Side-chain swaps in an antibody against an ArsR family regulator

The target is an ArsR family transcriptional regulator from Actinomycetes, or possibly one domain of it. The site spans helices, strands and a connecting loop, with both charged and nonpolar side chains.

Target sequence: MLKAFADPARLRLLSLIQSAPEGEVSVSDLTAPLGLSQPTVSHHLRILTEAGLIERDKRGVWAYYRIVPSAIAAIADLLTPPRKRATKKAR

Starting antibody Fv: VH: EVQLVESGGSVVQPGRALRLSCAASGITSNIKYSYWVRQAPGKGLEWLGYINNSNGPIYYADSVKGRFTISRDNSKNTLYLQMNSLRIEDTAVYYCAKQLRLRGSRRPSGLVWGQGTTVTVSS VL: QSVLTQPRSVSGSPGQSVTISCTGTSSDIGGGRYVSWYQQHPGKAPKFMIYDNSKRASGVPDRFSGSKSGNTASLIISGLQAEDEADYYCSSYAPIFKLVFGGGTQLTVL

Predicted starting complex, target first:
């Protein structure tokens, strides 16, 4: 879980999956929007899969990824901008 | 049950702009994605773009990218299509369509469609 | 305009079966993407018929069925009726999140 959130690229990847019109993506859907190579996208997808945030659906030689339903609330909180009202001093 | 009503279609000259609206009514809580699709006279369906219910990217067909803008006003349950620099080949019936998620389904179903609004671009 | 190829027209007699094909590429139908089918009567908006290659939308008669093999999806209509006379469109997604429609097939019931 913590490793999955440590890289801004993985947050962008989760956001793209969540916004995909069929709720799923292949590696070829992600390389251009992220500006990343296919091996790098595949690396991030593996980390997210191992964290239980996404699942892989194999269709012959093709792989598709979607967000695990039980993880949706956690991912939605992660992708929502925090409110900017400071009620406590931060140091 | 969702009903979609498009409006704003008219006859305009090339180079002008036009804004279309799509008002949604009924049970709208299951709407995930909203689409604009057009159909030129005697031709097939052409996807123009879509927007989702959340802060996601908006996607456009190459044929309209840079000229058309999709937006929404959640307070009015209304989807918009701003069309700039209109061309004669933009003449079509313009449909609003929305993708619903089936209860319990992990994949969305197909599209619910409005009845369309007609845009004619002629000099 | 379309990367999905459909025959321009097909015809059949009442009670018979017809098949409408939709052929794509390895980037869409052949890349594991799912196919949907829409029916459009003259002057009307399209109506959702089939999703996920073969699943019928609510209220669609079971004489409508769909299948997919390789780069080609098929809509099969058995027991043709006069009201089935319409245009039929397939659709699929392609990279990068682009929706693609077939060119449409005019079905005539003779």
């Amino acid at each position: 879980m913590l490793k999955a959130f440590a890289d801004p690229a993985r947050l962008r990847l989760l956001s793209l999956i969540q916004s995909a019109p069929e709720g799923e993506v292949s590696v070829s859907d992600l390389t251009a929007p992220l500006g990343l190579s296919q091996p790098t996208v595949s690396h991030h997808l593996r980390i997210l899969t191992e964290a239980g945030l996404i699942e892989r659906d194999k269709r012959g030689v093709w792989a598709y990824y979607r967000i695990v339903p039980s993880a949706i609330a956690a991912i939605a909180d992660l992708l929502t901008p925090p409110r900017k009202r400071a009620t406590k001093k931060a140091r | 049950e969702v009903q979609l009503v498009e409006s704003g279609g008219s006859v305009v000259q090339p180079g002008r702009a036009l804004r279309l609206s799509c008002a949604a009514s009924g049970i709208t809580s299951n709407i995930k994605y909203s689409y604009w699709v057009r159909q030129a006279p005697g031709k097939g369906l052409e996807w123009l773009g879509y927007i989702n219910n959340s802060n996601g990217p908006i996607y456009y067909a190459d044929s309209v990218k840079g000229r058309f803008t999709i937006s929404r006003d959640n307070s009015k349950n209304t989807l918009y299509l701003q069309m700039n620099s209109l061309r004669i080949e933009d003449t079509a019936v313009y449909y609003c369509a929305k993708q619903l998620r089936l209860r319990g389904s992990r994949r969305p179903s197909g599209l619910v469609w409005g009845q369309g609004t007609t845009v004619t671009v002629s000099s | 305009q379309s990367v999905l190829t459909q025959p321009r027209s097909v015809s059949g007699s009442p009670g018979q079966s017809v098949t409408i094909s939709c052929t794509g590429t390895s980037s869409d139908i052949g890349g594991g993407r799912y196919v949907s089918w829409y029916q459009q009567h003259p002057g009307k908006a399209p109506k959702f018929m089939i999703y996920d290659n073969s699943k019928r939308a609510s209220g669609v008669p079971d004489r409508f069925s769909g299948s997919k093999s390789g780069n080609t999806a098929s809509l099969i209509i058995s027991g043709l009726q006069a009201e089935d006379e319409a245009d039929y469109y397939c659709s699929s997604y392609a990279p990068i999140f682009k929706l693609v429609f077939g060119g449409g097939t005019q079905l005539t019931v003779l």

Numbering runs sequentially along each chain. All structures and effects on binding are computed, so they are presumably sensible estimates, but none is measured. Each round alters the incumbent, the best design so far, and its swaps carry forward only where stated.

What comes of heavy-chain Asn52Phe + Arg107Gln with light-chain Tyr93Phe? The modelled interface deteriorates sharply, leaving no reliable pose. In CDR-H3, Arg107 forms salt bridges with target Glu22 and Glu24, which neutral glutamine cannot replace, though any of the swaps could be responsible.

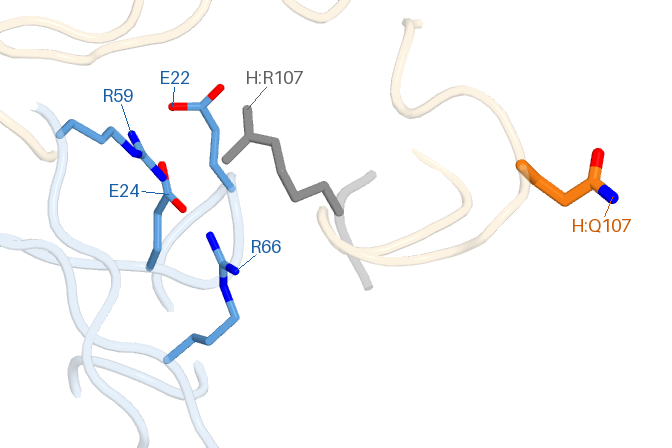
Heavy-chain Arg107Gln overlaid on the earlier pose, with the old side chain gray, the new orange, and target Glu22, Glu24, Arg59 and Arg66 blue. Each close-up shows one of several predicted models, with close polar atoms joined by dashes; the text follows the consensus of the predictions, so the two can differ.

How does heavy-chain Tyr33His + light-chain Gly32Ile fare? It is predicted to bind far more weakly, and its placement is uncertain. The incumbent's tyrosine rests against target Ser19 and Pro21, while the glycine backbone hydrogen-bonds to target Arg59. Either arrangement may be disturbed.

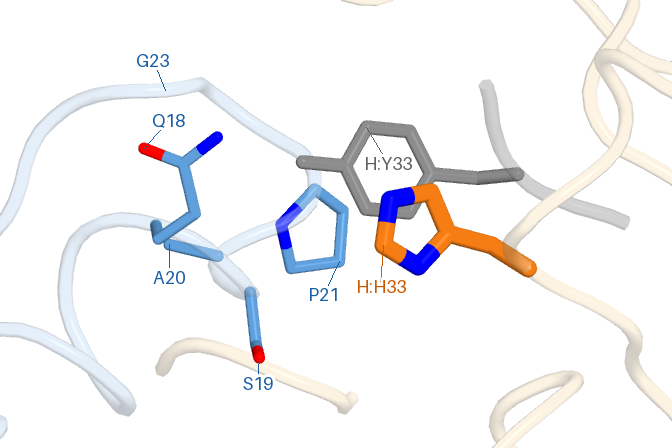
Heavy-chain Tyr33His beside target Ser19, Ala20 and Pro21.

What about heavy-chain Tyr33Ile + Pro57Tyr + Arg103Pro? The modelled interaction gets stronger, and this becomes the incumbent. Isoleucine keeps the contact with target Pro21 but loses a hydrogen bond to target Ala20. The new CDR-H2 tyrosine lies against target Ser19, which proline only grazed, and heavy-chain Tyr50 and Asn52 gain bonds to the target backbone. Heavy-chain position 103 makes no lasting contact either way, and no swap can be credited alone.

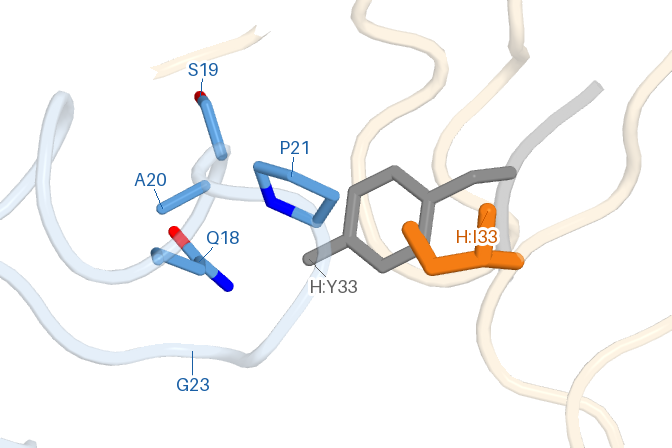
Heavy-chain Tyr33Ile beside target Ser19, Ala20 and Pro21.

Does heavy-chain Arg107Glu + light-chain Gly31Val help or hurt? The pair is expected to hurt badly, and no dependable pose emerges. Glutamate would face target Glu22 and Glu24, plausibly turning attraction into repulsion. Valine might also disturb the glycine's backbone bond to target Tyr64.

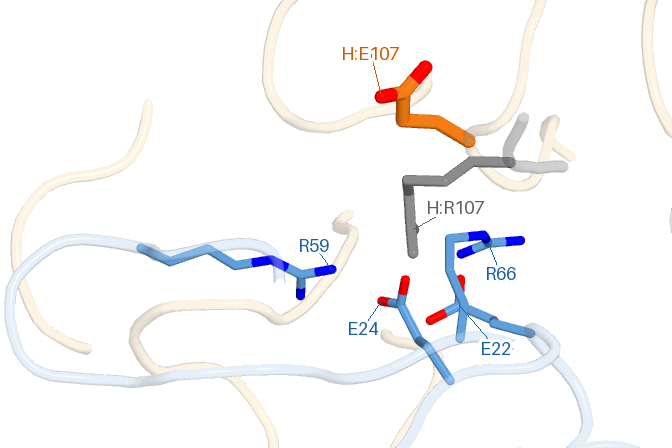
Heavy-chain Arg107Glu overlaid on the earlier pose, near target Glu22, Glu24, Arg59 and Arg66.

What does heavy-chain Tyr59Phe do? It is computed to be favorable and is kept. Neither ring steadily touches the target from this CDR-H2 position, so direct contacts do not explain the benefit of removing the hydroxyl. Elsewhere, light-chain Arg33 gains hydrogen bonds to target Ser26 and Ser28.

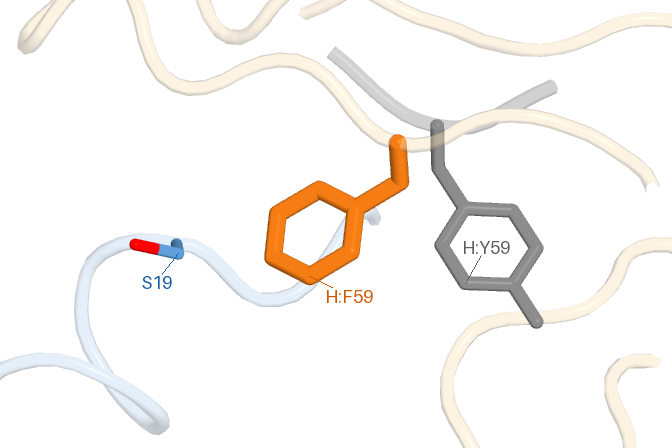
Heavy-chain Tyr59Phe with target Ser19.

How does heavy-chain Asn52Gln + light-chain Pro95Glu compare? The modelled interaction gets much weaker. Asparagine bonds to the backbone of target Gln18 and Ser19, whereas glutamine only brushes Ser19, perhaps because it is too long for that geometry. The light-chain glutamate preserves proline's contact with target Ser28, but its charge could also matter.

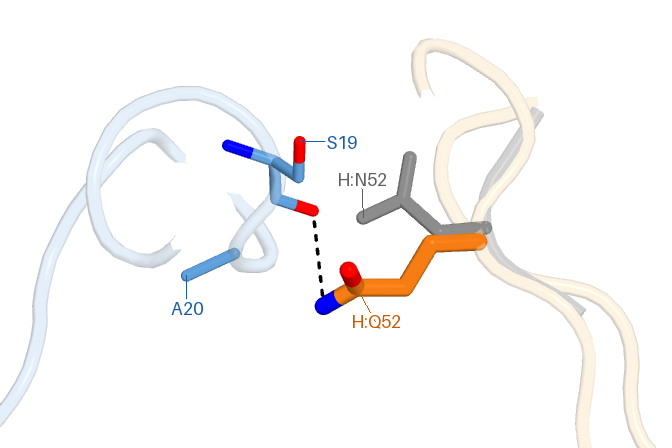
Heavy-chain Asn52Gln near target Ser19 and Ala20, with the old binder overlaid on the new pose.

What follows from heavy-chain Tyr57Asp? Predicted binding is far weaker. Aspartate hydrogen-bonds to target Ser19 where the ring used to pack, and heavy-chain Tyr50 loses its bond to that serine's backbone. A small charged group seems a poor substitute for aromatic surface here.

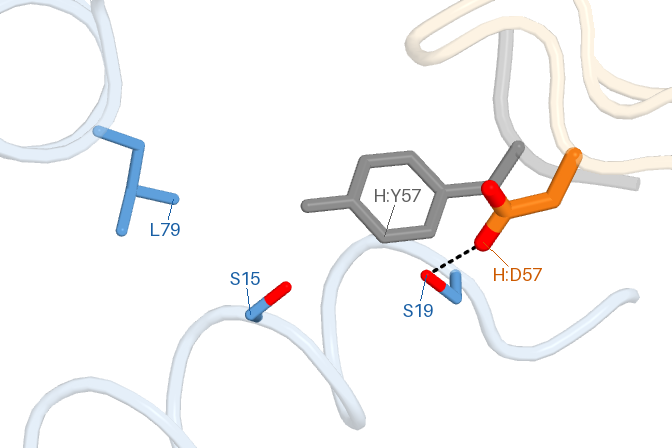
Heavy-chain Tyr57Asp with target Ser15, Ser19 and Leu79.

What happens with light-chain Gly31Leu + Tyr34Ser? The pair is computed to be highly unfavorable, with no trustworthy pose. In the incumbent's CDR-L1, the glycine backbone bonds to target Tyr64 and the tyrosine leans on target Arg59. Which swap matters more is unresolved.

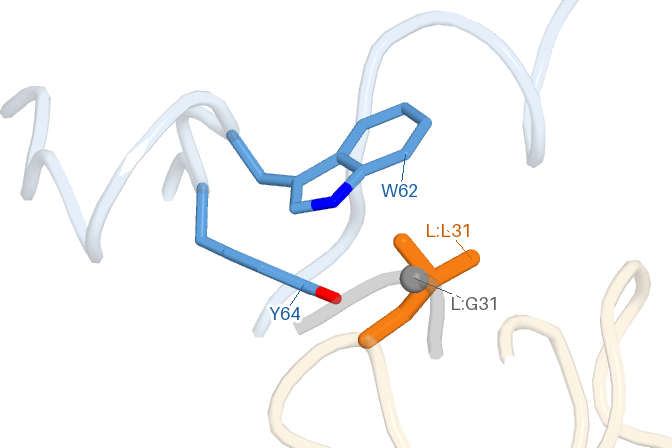
Light-chain Gly31Leu beside target Trp62 and Tyr64.

Where does heavy-chain Ile33Asn + light-chain Gly31Arg lead? The design is predicted to bind more tightly and becomes the incumbent. Arginine replaces glycine's backbone bond to target Tyr64 with a salt bridge to target Asp29, hydrogen bonds to target Ser26 and Ser28, and packing against target Trp62. Its long, positive side chain appears to suit this patch. Asparagine trades contact with target Pro21 for a bond to the backbone of target Ser19. The pose also shifts: heavy-chain Lys32 and Asn55 reach the target backbone, while heavy-chain Arg107 loses its salt bridge to target Glu22. The credit belongs to the pair.

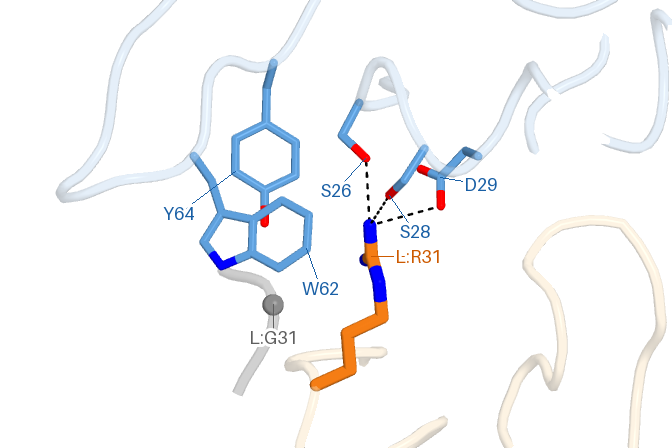
Light-chain Gly31Arg among target Ser26, Ser28, Asp29, Trp62 and Tyr64.

What is the effect of heavy-chain Phe59Asn with light-chain Tyr93Arg + Phe97Pro? The modelled interface deteriorates severely, and the pose becomes uncertain. The round probably strips away too much aromatic packing. In the incumbent, heavy-chain Phe59 now meets target Leu16 and Ser19, light-chain Tyr93 meets target Pro21, and light-chain Phe97 covers target Leu16, Ala20 and Pro33.

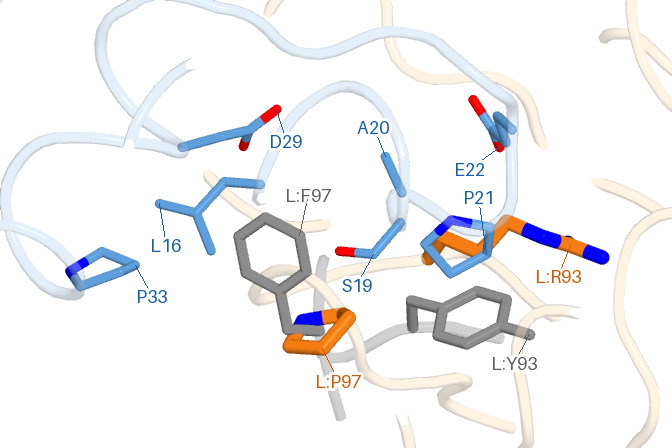
Light-chain Tyr93Arg + Phe97Pro with target Leu16, Ala20, Pro21 and Pro33.

How does heavy-chain Tyr35Trp + light-chain Arg33Asn turn out? It is expected to hurt greatly. Asparagine bonds to target Tyr64 but gives up arginine's salt bridges to target Glu22 and Asp29, likely a poor exchange. Tryptophan finds no stable contact where tyrosine grazed target Pro21.

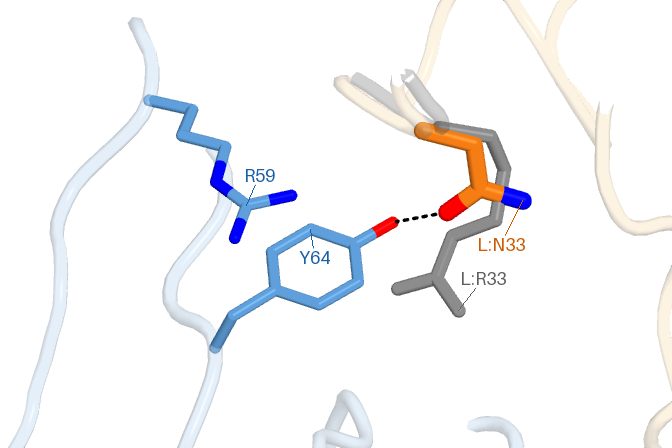
Light-chain Arg33Asn near target Arg59 and Tyr64, with the old binder overlaid on the new pose.

What results from light-chain Tyr34Lys + Phe97Asn? The modelled interaction becomes far weaker. Lysine retains tyrosine's contacts with target Glu22, but the small, polar asparagine in CDR-L3 loses phenylalanine's packing against target Leu16, Ala20 and Pro33. That loss is the likelier cause, although this round does not isolate it.

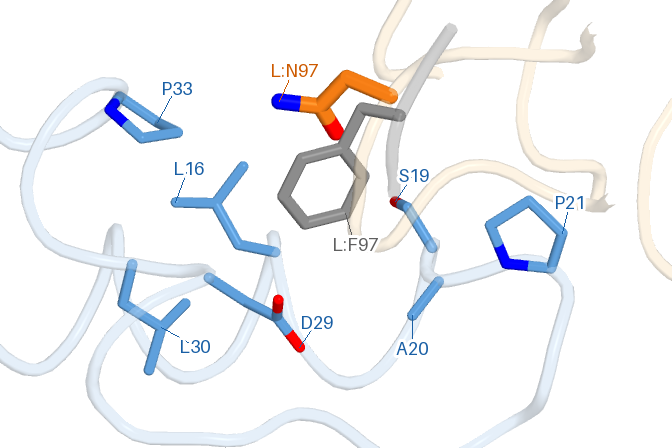
Light-chain Phe97Asn with target Leu16, Ala20, Pro21 and Pro33.

And heavy-chain Tyr50His + light-chain Arg33Leu? The combination is computed to be strongly unfavorable. Histidine loses both the bond to target Ser19 and the contact with target Pro21. Leucine still touches target Glu22 but has no charge to pair with it or with target Asp29. Both losses may contribute.

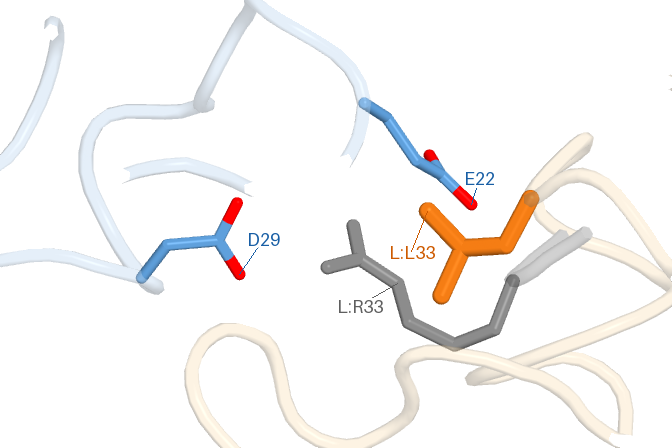
Light-chain Arg33Leu beside target Glu22 and Asp29.

What does light-chain Tyr93Trp bring? The variant is predicted to bind much more weakly. The larger ring keeps target Pro21 and adds target Glu22, yet heavy-chain Asn33 loses its bond to target Ser19 and heavy-chain Pro108 leaves target Gly23. Extra bulk may unsettle the surrounding fit.

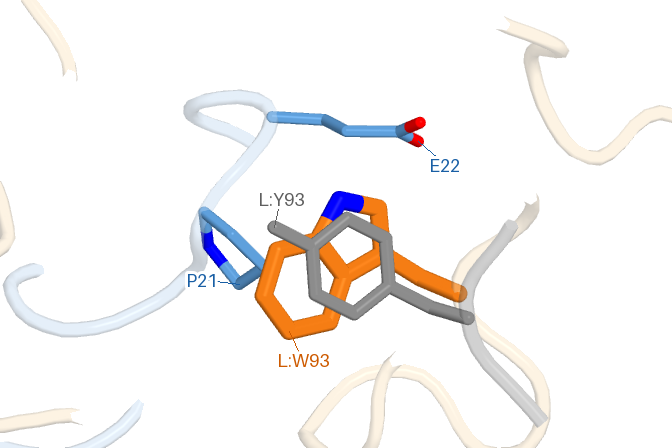
Light-chain Tyr93Trp beside target Pro21 and Glu22.

How do heavy-chain Tyr50Met + Ser54Asp and light-chain Tyr93Asp fare together? The modelled interface deteriorates markedly. Methionine still touches target Pro21 but lacks tyrosine's bond to target Ser19, and heavy-chain position 54 stays marginal. The light-chain aspartate sits near target Glu22, where repulsion is plausible, and light-chain Arg31 loses its bonds to target Ser26, Ser28 and Asp29.

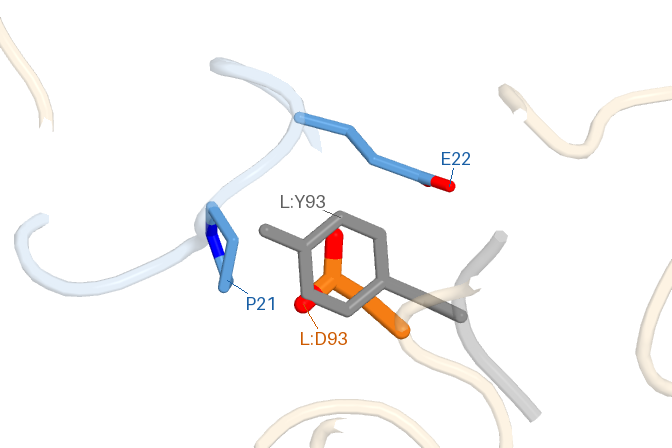
Light-chain Tyr93Asp beside target Pro21 and Glu22.

What about light-chain Tyr34Leu? Predicted binding is essentially unchanged, and the incumbent stays. Leucine keeps both the packing and the backbone hydrogen bond with target Glu22, suggesting that neither needs an aromatic ring.

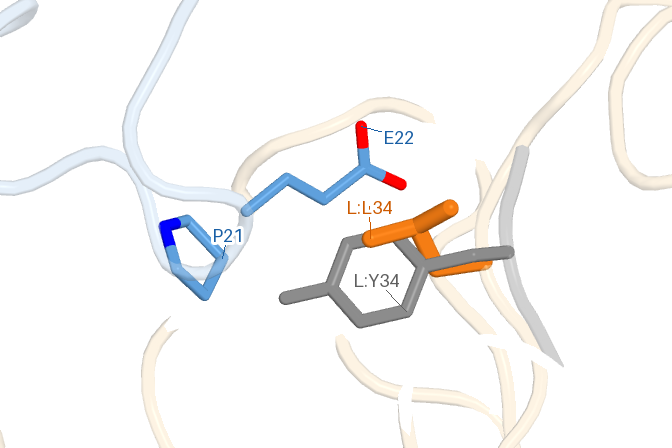
Light-chain Tyr34Leu beside target Pro21 and Glu22.

What comes of heavy-chain Ser54Asp + Asn55Gly with light-chain Arg31Gly? The modelled interaction gets much weaker, and the pose shifts. Neither new heavy-chain residue holds onto the target, so asparagine's bonds to target Ser15, Gln18 and Ser19 vanish. The light-chain glycine regains its backbone bond to target Tyr64 but forfeits arginine's network around target Asp29. Either loss could account for the result.

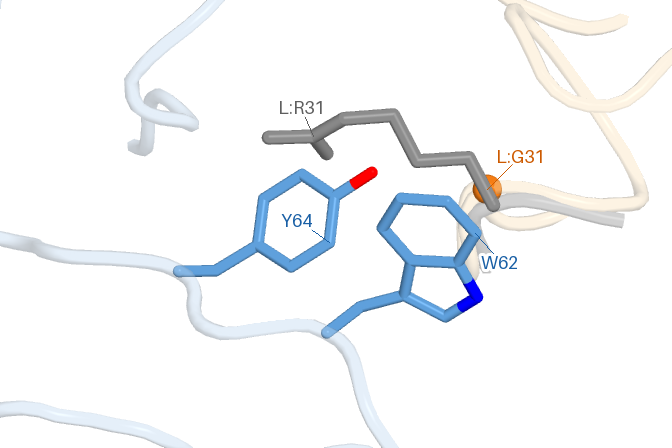
Light-chain Arg31Gly near target Trp62 and Tyr64, with the old binder overlaid on the new pose.

How does heavy-chain Tyr57Trp + Arg107Asn with light-chain Phe97Arg compare? It is expected to hurt substantially, and no pose is convincing. The swaps enlarge a ring lying against target Ser15 and Leu16, remove the charge paired with target Glu24, and put a charge at the nonpolar patch around target Ala20. Their separate effects are unknown.

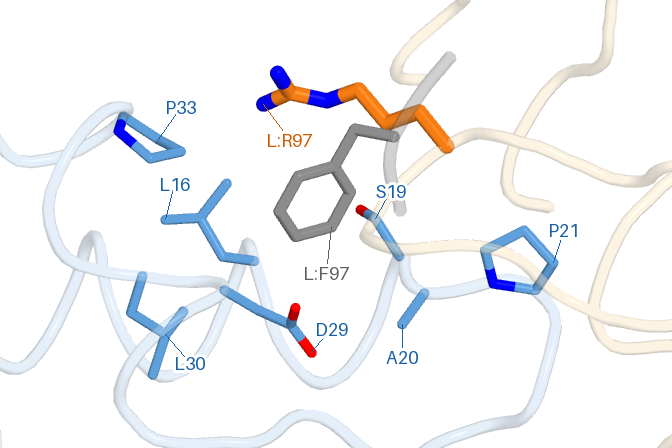
Light-chain Phe97Arg with target Leu16, Ala20, Pro21 and Pro33.

The best design overall comes from the ninth round. Relative to the start, it carries heavy-chain Tyr33Asn + Pro57Tyr + Tyr59Phe + Arg103Pro and light-chain Gly31Arg. It is predicted to bind far more tightly, with a confidently modelled interface.

Final sequence: VH: EVQLVESGGSVVQPGRALRLSCAASGITSNIKNSYWVRQAPGKGLEWLGYINNSNGYIFYADSVKGRFTISRDNSKNTLYLQMNSLRIEDTAVYYCAKQLRLPGSRRPSGLVWGQGTTVTVSS VL: QSVLTQPRSVSGSPGQSVTISCTGTSSDIGRGRYVSWYQQHPGKAPKFMIYDNSKRASGVPDRFSGSKSGNTASLIISGLQAEDEADYYCSSYAPIFKLVFGGGTQLTVL

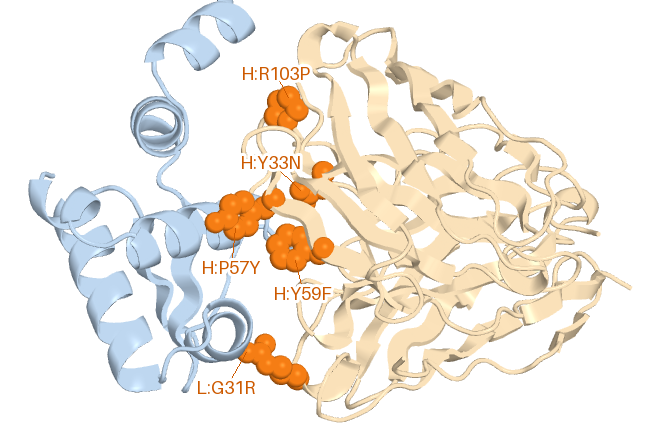
The whole final complex, with the target pale blue, the binder pale orange and side chains that differ from the start as orange spheres.

The predictions favor aromatic cover over target Leu16, Ser19, Ala20, Pro21 and Pro33, supplied by heavy-chain Tyr50, Tyr57 and Phe59 and light-chain Tyr93 and Phe97. Alongside these, they favor short polar side chains that bond to the target backbone, as heavy-chain Asn33, Asn52 and Asn55 do. The target's acidic Glu22, Glu24, Asp29 and Glu55 are met by arginines at light-chain positions 31 and 33 and heavy-chain positions 106 and 107. Much of this is inferred from contacts and combined swaps.

Single swaps give the clearest guidance: the predictions prefer phenylalanine to tyrosine at heavy-chain 59, tolerate leucine at light-chain 34, and disfavor aspartate at heavy-chain 57 and tryptophan at light-chain 93. More tentatively, they argue against placing acids near target Glu22 and Glu24, removing the interface arginines, or making light-chain 97 polar.